The binder covers a surface made mostly of loops, with some helix alongside, on a U-box domain-containing protein from Emiliania huxleyi. There, nonpolar side chains and threonines lie among both acidic and basic residues.

The target sequence, which may be a single domain of the protein: MAVQAEERRAAEAQGPSAAAEAPAAREEEPPADFICPITTELMIDPVMAADGHAYERTAMERWLATKSTSPMTGEALEHTFLSTIHVLRRQIREWQQARA

The starting binder, a nanobody (VHH): EVQLVESGGGLVQPGGSLRLSCAASGRISRFAAMAWYRQAPGKGRELVAGITLFGLTNYADSVKGRFTISRDNAKNTLYLQMNSLRPEDTAVYYCAAARELPPPEEWENEELYDYWGQGTLVTVSS

Structure prediction before any mutation:
């Protein structure tokens, strides 16, 4: 009756015998420096705000549409311009590719 | 599904101290904001204290100088140290967490918090 074509995984220790030491350090969760303080998600387009901190561009644009304070410190920002952080963007992309 | 479980409530005399804990079943580093709320009998819930992932804190005026919020991301735990307790502090205290950071003036907006604990009762009475 139940069609559970069970391929129940009869345990097989089939871990590939890859070079065991390296990728074990590849984290399932992103490094904290790659996470947007507003959304807590991995940044795709990291930008620097006037407070010197990195945020996801779209999240910070939404924040700045109605506020002029730092999400990290609560203090007023000196300006609302956002600059792409190219090094961080590359590091995040490289981290993502290493997981593939 | 993150679960938040408060502990540390109890009966204490005025002037006493208690420390509340909120243990999370997942990593609290995924929450841009965490907060303690309280609800006295017959009243709505009110914000007591909030803390961002990076340690910026805020407090209700009625508790400033007496309560301290802190978070320990390694232990996945939020704390509220309550000193100089008064009968008016009697309430059920709730832990709340938000994945996205509330704007500064909206920390009192309960709808912005994605997860809530079941509460721990604090009674301050002689």
């Amino acid at each position: 009756m139940a069609v559970q074509a069970e391929e129940r995984r009869a345990a097989e220790a089939q871990g590939p015998s890859a070079a065991a030491e390296a990728p074990a350090a590849r984290e399932e969760e992103p490094p904290a420096d790659f996470i947007c303080p507003i959304t807590t998600e991995l940044m795709i387009d990291p930008v620097m705000a006037a407070d010197g901190h990195a945020y996801e561009r779209t999240a910070m644009e939404r924040w700045l549409a109605t506020k002029s304070t730092s999400p990290m410190t609560g203090e007023a920002l000196e300006h609302t311009f956002l600059s792409t952080i190219h090094v961080l963007r590359r590091q995040i992309r490289e981290w993502q590719q290493a997981r593939a | 599904e993150v679960q938040l479980v408060e502990s540390g409530g109890g009966l204490v005399q005025p002037g006493g101290s208690l420390r509340l804990s909120c243990a999370a079943s997942g990593r609290i580093s995924r929450f841009a904001a965490m907060a303690w709320y309280r609800q006295a009998p017959g009243k709505g819930r009110e914000l007591v204290a909030g803390i961002t992932l990076f340690g910026l804190t805020n407090y209700a005026d009625s508790v400033k100088g007496r309560f301290t919020i802190s978070r320990d991301n390694a232990k996945n735990t939020l704390y509220l140290q309550m000193n100089s307790l008064r009968p008016e502090d009697t309430a059920v205290y709730y832990c709340a967490a938000a994945r996205e950071l509330p704007p500064p003036e909206e920390w009192e907006n309960e709808e912005l918090y994605d997860y809530w604990g079941q509460g721990t009762l604090v009674t301050v009475s002689s």

Numbering runs sequentially along each chain rather than by an antibody scheme. All structures and binding outcomes here are computational predictions, not measurements. Each step applies one or more edits to the working design, the best so far, and is compared with it.

## Step 1: positions 99 and 105

Two edits fall in the binder's CDR3 loop: R to Y at position 99 and E to Q at position 105. The backbone of R99 hydrogen-bonds to target T40, while E105 grazes target K67. The variant is predicted to bind far more weakly, and it is dropped. It cannot be placed reliably on the target, and the loss cannot be assigned to either edit.

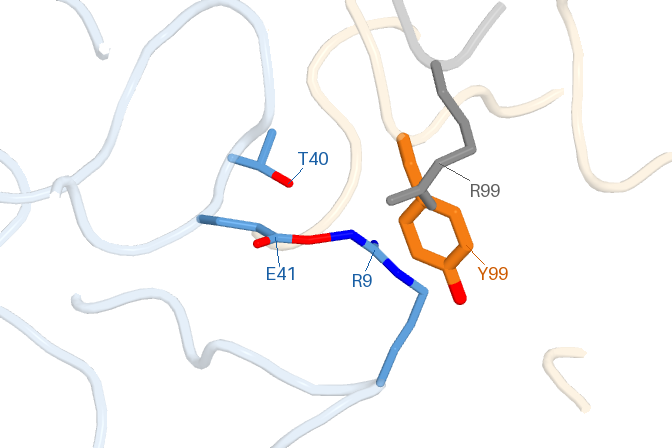
R to Y at position 99 near target R9, T40 and E41, with the old side chain gray, the new one orange and target residues blue. Dashes in these pictures mark polar contacts in a single prediction; the description keeps to bonds found in a majority of the models.

## Step 2: position 101

The edit is L to H at position 101 in CDR3. This leucine rests against target W63 and P71, and its backbone hydrogen-bonds to that of target I38. Predicted binding is greatly reduced, so leucine stays. No dependable arrangement of the complex emerges, but a polar ring is probably a poor match, in shape and chemistry, for this nonpolar site.

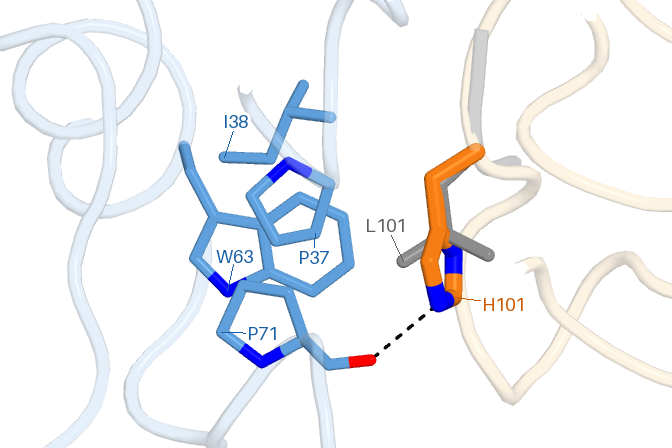
L to H at position 101, among target P37, I38, W63 and P71.

## Step 3: position 100

Next door, the edit is E to W at position 100, where glutamate lightly contacts target I38, T39 and R62. Predicted affinity decreases, and the edit is set aside. Tryptophan lies against all of these and target A59, but binder R99 loses its backbone hydrogen bond to target T40. The bulky ring may make its contacts at the cost of displacing the loop, and it removes a charge complementary to R62.

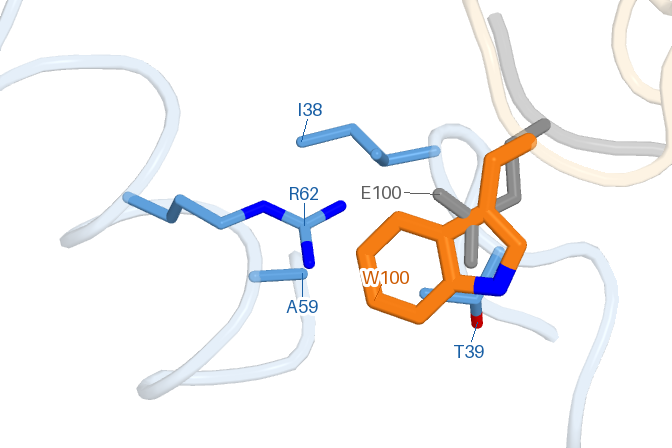
E to W at position 100, beside target I38, T39, A59 and R62.

## Step 4: position 27

In CDR1, R to Y at position 27 replaces an arginine that lies against target E29 and forms a salt bridge with it. Predicted binding is essentially unchanged, and arginine is retained. Tyrosine makes no lasting contact with the target, which suggests that the salt bridge contributes little, as is common for charge pairs exposed to water.

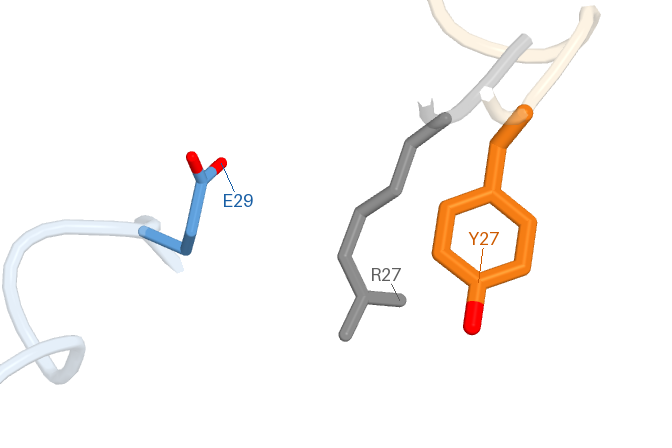
R to Y at position 27, with target E29.

## Step 5: position 54

In CDR2, the edit is F to P at position 54, whose aromatic ring sits against target P37 and M72. The result is a large predicted loss, and phenylalanine stays. The variant's placement is uncertain. Proline probably cannot cover the same nonpolar surface, and its constrained backbone may also distort the loop.

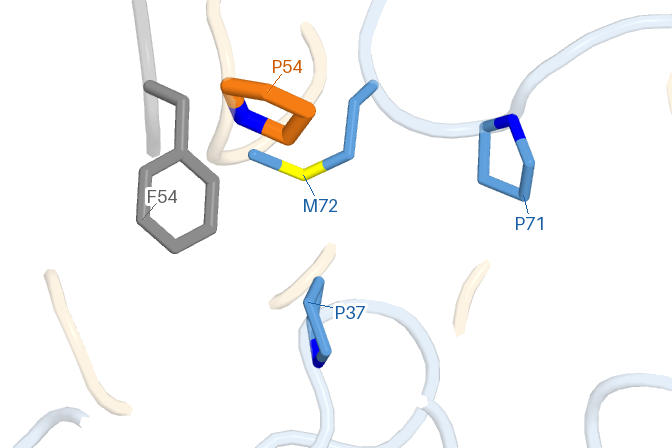
F to P at position 54, near target P37, P71 and M72.

## Step 6: positions 30 and 56

This step pairs R to H at position 30 in CDR1 with L to Y at position 56 in CDR2. The R30 backbone hydrogen-bonds to target T40, and L56 leans on target T73. Together the edits are predicted to impair binding, and neither is kept. Without a trustworthy model of the complex, contacts cannot show which is responsible.

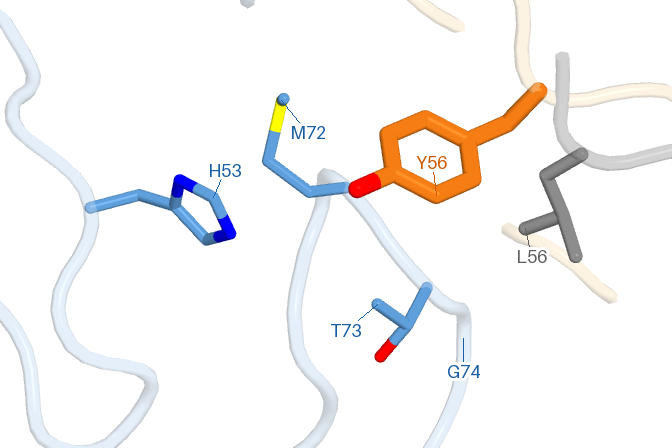
L to Y at position 56, near target H53, M72, T73 and G74.

## Step 7: position 31

The edit is F to L at position 31, a CDR1 residue that only brushes target T40. Predicted binding is improved, and this variant becomes the working design. Leucine contacts T40 just as lightly, but neighboring binder R30 now settles against that threonine. The benefit therefore seems indirect: a smaller nonpolar side chain may let CDR1 seat more closely.

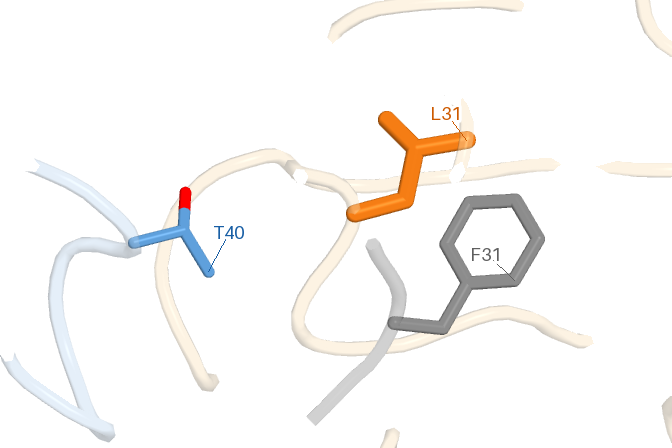
F to L at position 31, with target T40.

## Step 8: positions 26 and 100

The edits are G to N at position 26 and E to Q at position 100. G26 has no persistent target contact, whereas E100 now lies against target I38 and T39 and forms a salt bridge with R62. The variant is predicted to bind more weakly and is discarded. N26 stays off the target, Q100 only skims I38 and T39, and binder R30 loses its close fit against target T40. Removing the charge opposite R62 is a plausible cause, consistent with step 3, although the glycine edit may contribute.

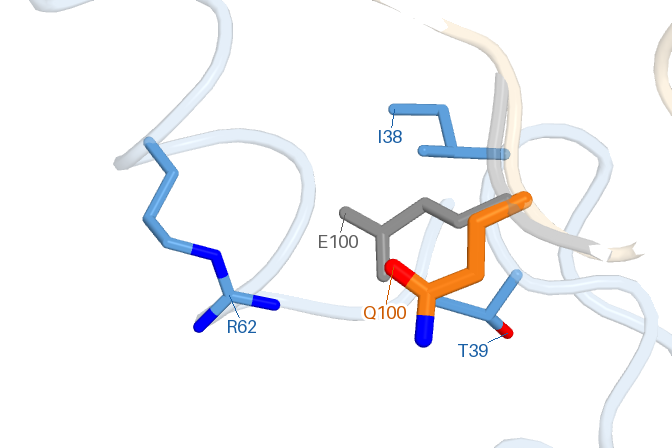
E to Q at position 100, beside target I38, T39 and R62.

## Step 9: positions 28 and 105

Here I to N at position 28 accompanies E to P at position 105. I28 makes no sustained target contact, while E105 rests against target K67 in a salt bridge. Predicted affinity stays about level, and the working design stands. Neither new residue engages the target, but binder P103 gains contact with target W63. That contact may offset the lost salt bridge, or the bridge may matter little.

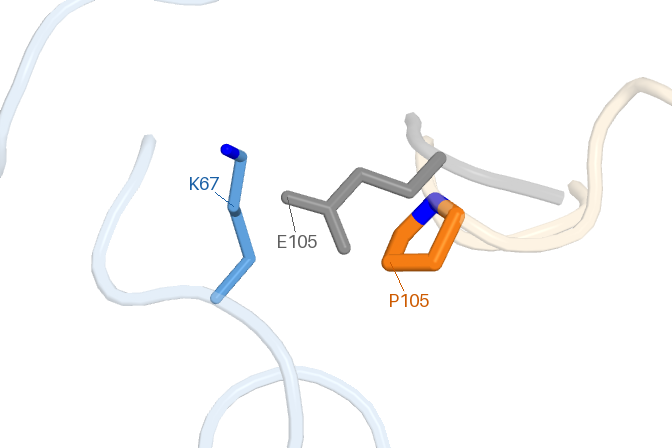
E to P at position 105, with target K67.

## Step 10: position 109

The edit is N to R at position 109, a CDR3 residue with no regular target contact. There is no appreciable predicted gain or loss, so asparagine remains. Arginine finds no partner either, and its charge probably lies too far from the interface to matter.

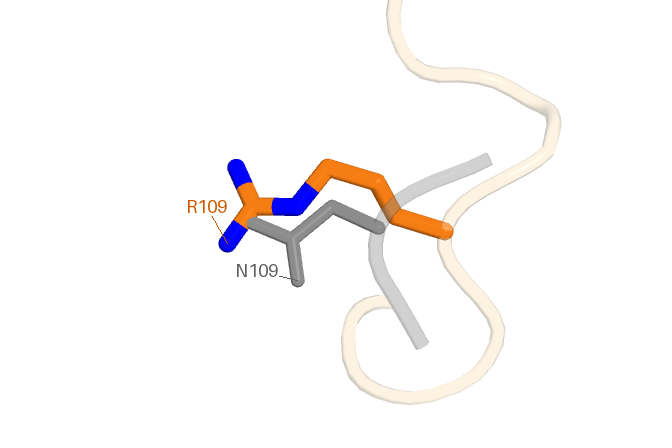
N to R at position 109, with no target residue near enough to be drawn.

## Step 11: position 30

The edit is R to Q at position 30. In the working design, this arginine lies against target T40, hydrogen-bonds to it through both backbone and side chain, and forms a salt bridge with target E41. Predicted binding is reduced, and arginine is kept. Glutamine preserves only the hydrogen bond from its own backbone. Being shorter and neutral, it apparently cannot replace what the arginine side chain supplies in this design.

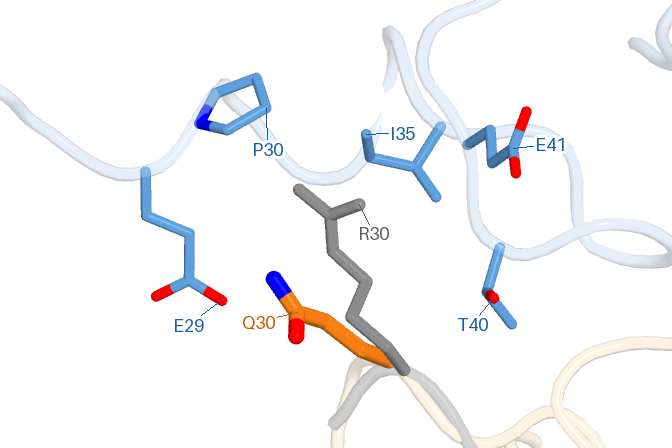
R to Q at position 30, near target E29, P30, I35, T40 and E41.

## Step 12: positions 33 and 104

This step combines A to L at position 33 in CDR1 with P to I at position 104 in CDR3. A33 has no stable target contact, while P104 lies against target W63 and K67. The variant is predicted to bind more tightly, and both edits join L31 in the working design. Neither new side chain holds a contact with the target. Binder P103 now meets W63, and the binder R99 backbone loses its hydrogen bond to target T40. These contacts do not readily explain the gain; the loops may be reshaped, but neither edit can be credited alone.

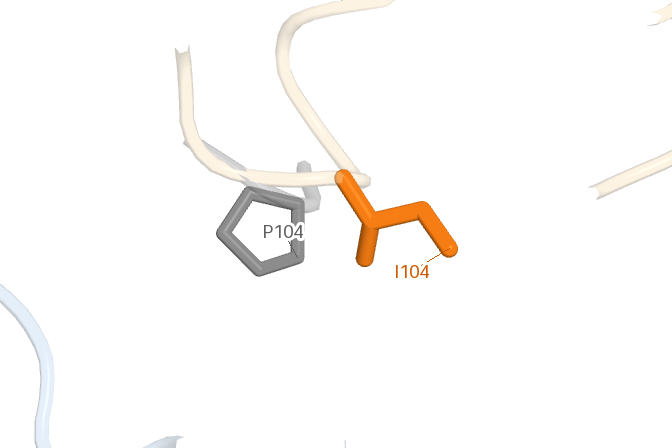
P to I at position 104, with the old binder laid onto the new pose and no target residue close enough to be drawn.

## Step 13: positions 30 and 57

The edits are R to T at position 30 and T to L at position 57. R30 now holds target T40 only through its backbone hydrogen bond, and T57 in CDR2 does not engage the target. Predicted binding is about the same, and neither edit is adopted. T30 keeps the backbone bond, while L57 remains out of contact. Unlike in step 11, the arginine has no side-chain interactions to lose, which may explain the tolerance.

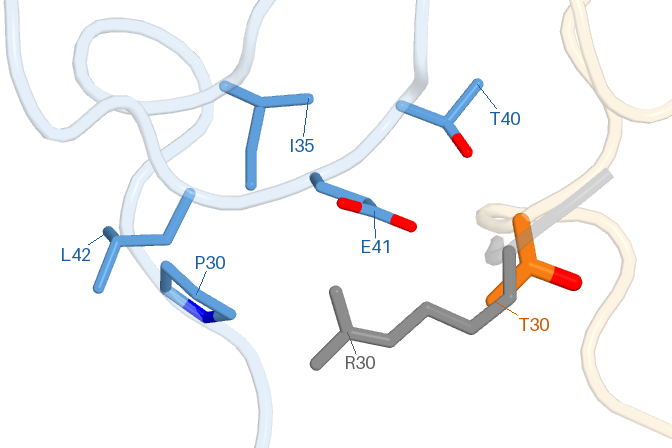
R to T at position 30, near target P30, I35, T40, E41 and L42.

## Step 14: positions 55 and 101

G to P at position 55 comes with L to K at position 101. G55 has no lasting target contact; L101 nestles among target I38, W63 and P71 and keeps its backbone bond to I38. Predicted affinity decreases sharply, and the pair is dropped. No reliable binding geometry is found. Burying a charge among nonpolar residues would be costly, though proline in place of flexible glycine could also strain CDR2.

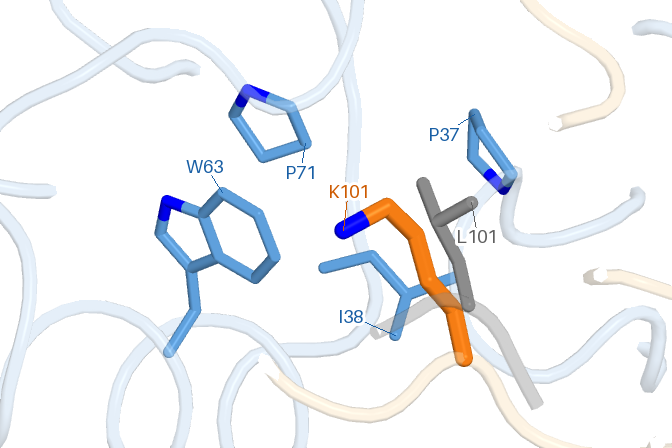
L to K at position 101, among target P37, I38, W63 and P71.

## Step 15: position 32

The edit is A to I at position 32 in CDR1, where alanine lightly touches target P37, I38 and T40. It is predicted to impair binding severely, so alanine stays. The new contacts cannot be established, but the space facing this target loop is probably too tight for a larger, branched side chain.

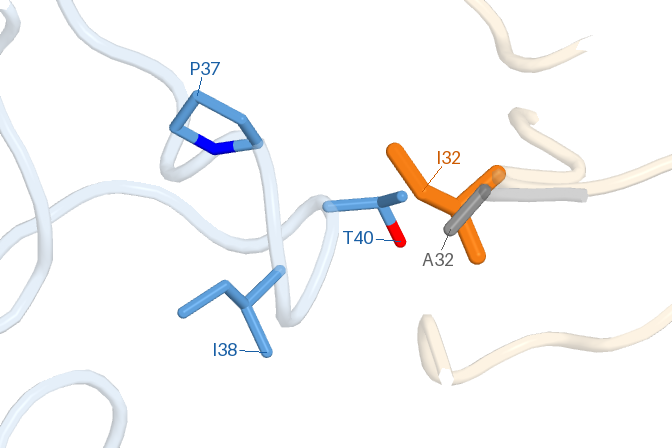
A to I at position 32, with the variant laid onto the earlier pose beside target P37, I38 and T40.

## Step 16: positions 101 and 102

Adjacent residues change: L to P at position 101 and P to F at position 102. L101 contacts target I38, W63 and P71, while P102 grazes W63. A large predicted loss follows, and both edits are discarded. The complex is too uncertain to inspect. Proline lacks an amide hydrogen and could disrupt the backbone pairing with I38, while phenylalanine adds bulk and removes a constraint on the loop; either might contribute.

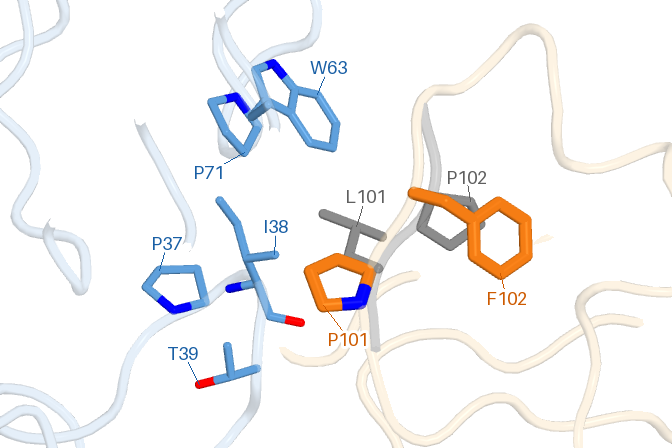
L to P at position 101 and P to F at position 102, laid onto the earlier pose near target P37, I38, T39, W63 and P71.

## Step 17: positions 54 and 100

F to P at position 54 is combined with E to T at position 100. F54 covers target P37 and M72, and E100 lies against target I38 while forming a salt bridge with R62. The variant is predicted to bind much more weakly and is not kept. Its position on the target is unresolved. The proline edit alone causes a large predicted loss in step 5 and may suffice here, leaving threonine's effect unknown.

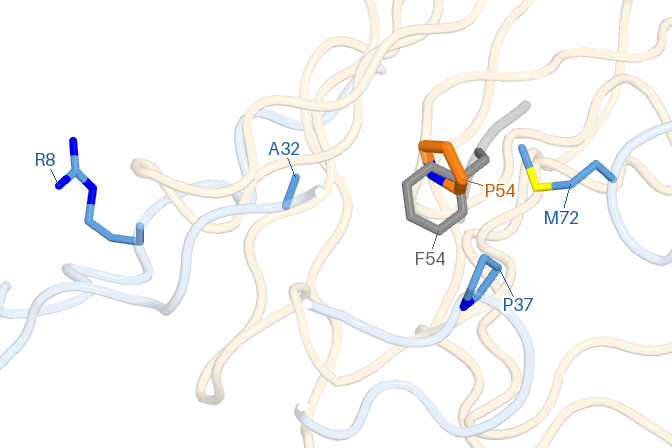
F to P at position 54, near target R8, A32, P37 and M72.

## Step 18: positions 53 and 101

The edits are L to R at position 53 and L to F at position 101. L53 in CDR2 brushes target T40, and L101 sits among target I38, W63 and P71. Predicted binding is greatly reduced, and the working design stands. No well-defined complex results. Phenylalanine, although nonpolar, may be too large for the leucine's site, but the new charge at position 53 could equally be responsible.

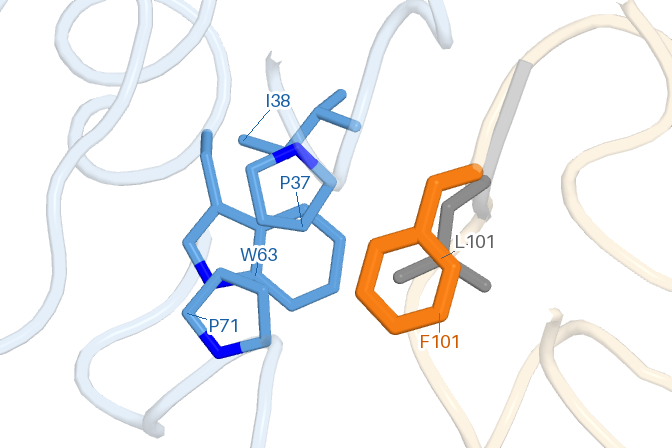
L to F at position 101, with the variant laid onto the earlier pose among target P37, I38, W63 and P71.

## The final design and what the target favors

The best design overall is that of step 12: EVQLVESGGGLVQPGGSLRLSCAASGRISRLALMAWYRQAPGKGRELVAGITLFGLTNYADSVKGRFTISRDNAKNTLYLQMNSLRPEDTAVYYCAAARELPPIEEWENEELYDYWGQGTLVTVSS

It carries F to L at position 31, A to L at position 33 and P to I at position 104. It is predicted to bind far more tightly than the starting nanobody, and its interface is modelled with confidence.

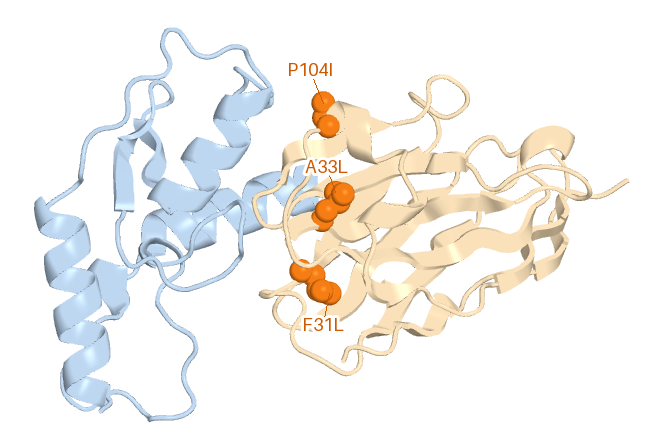
The whole final complex, with the target pale blue, the binder pale orange and side chains that differ from the start as orange spheres.

The predictions favor a nonpolar core to the interface. Binder L101 fits against target I38, W63 and P71 and pairs with the I38 backbone, while the aromatic F54 covers target P37 and M72. Binder L56 adds contact with target T73, and binder P103 with target W63 and K67. An acidic residue appears preferred at position 100, opposite target R62, and a small one at position 32.

Position 30 supplies a backbone hydrogen bond to target T40, and its arginine seems to matter when the side chain also reaches T40 and E41. The salt bridges from binder R27 to target E29 and from binder E105 to target K67 look more dispensable. The predicted gains come from residues with little or no target contact in the final design, possibly through loop shape. The predictions argue against proline at position 54, added bulk at 32, tryptophan or loss of charge at 100, and replacing leucine at 101, although only histidine is tested there alone.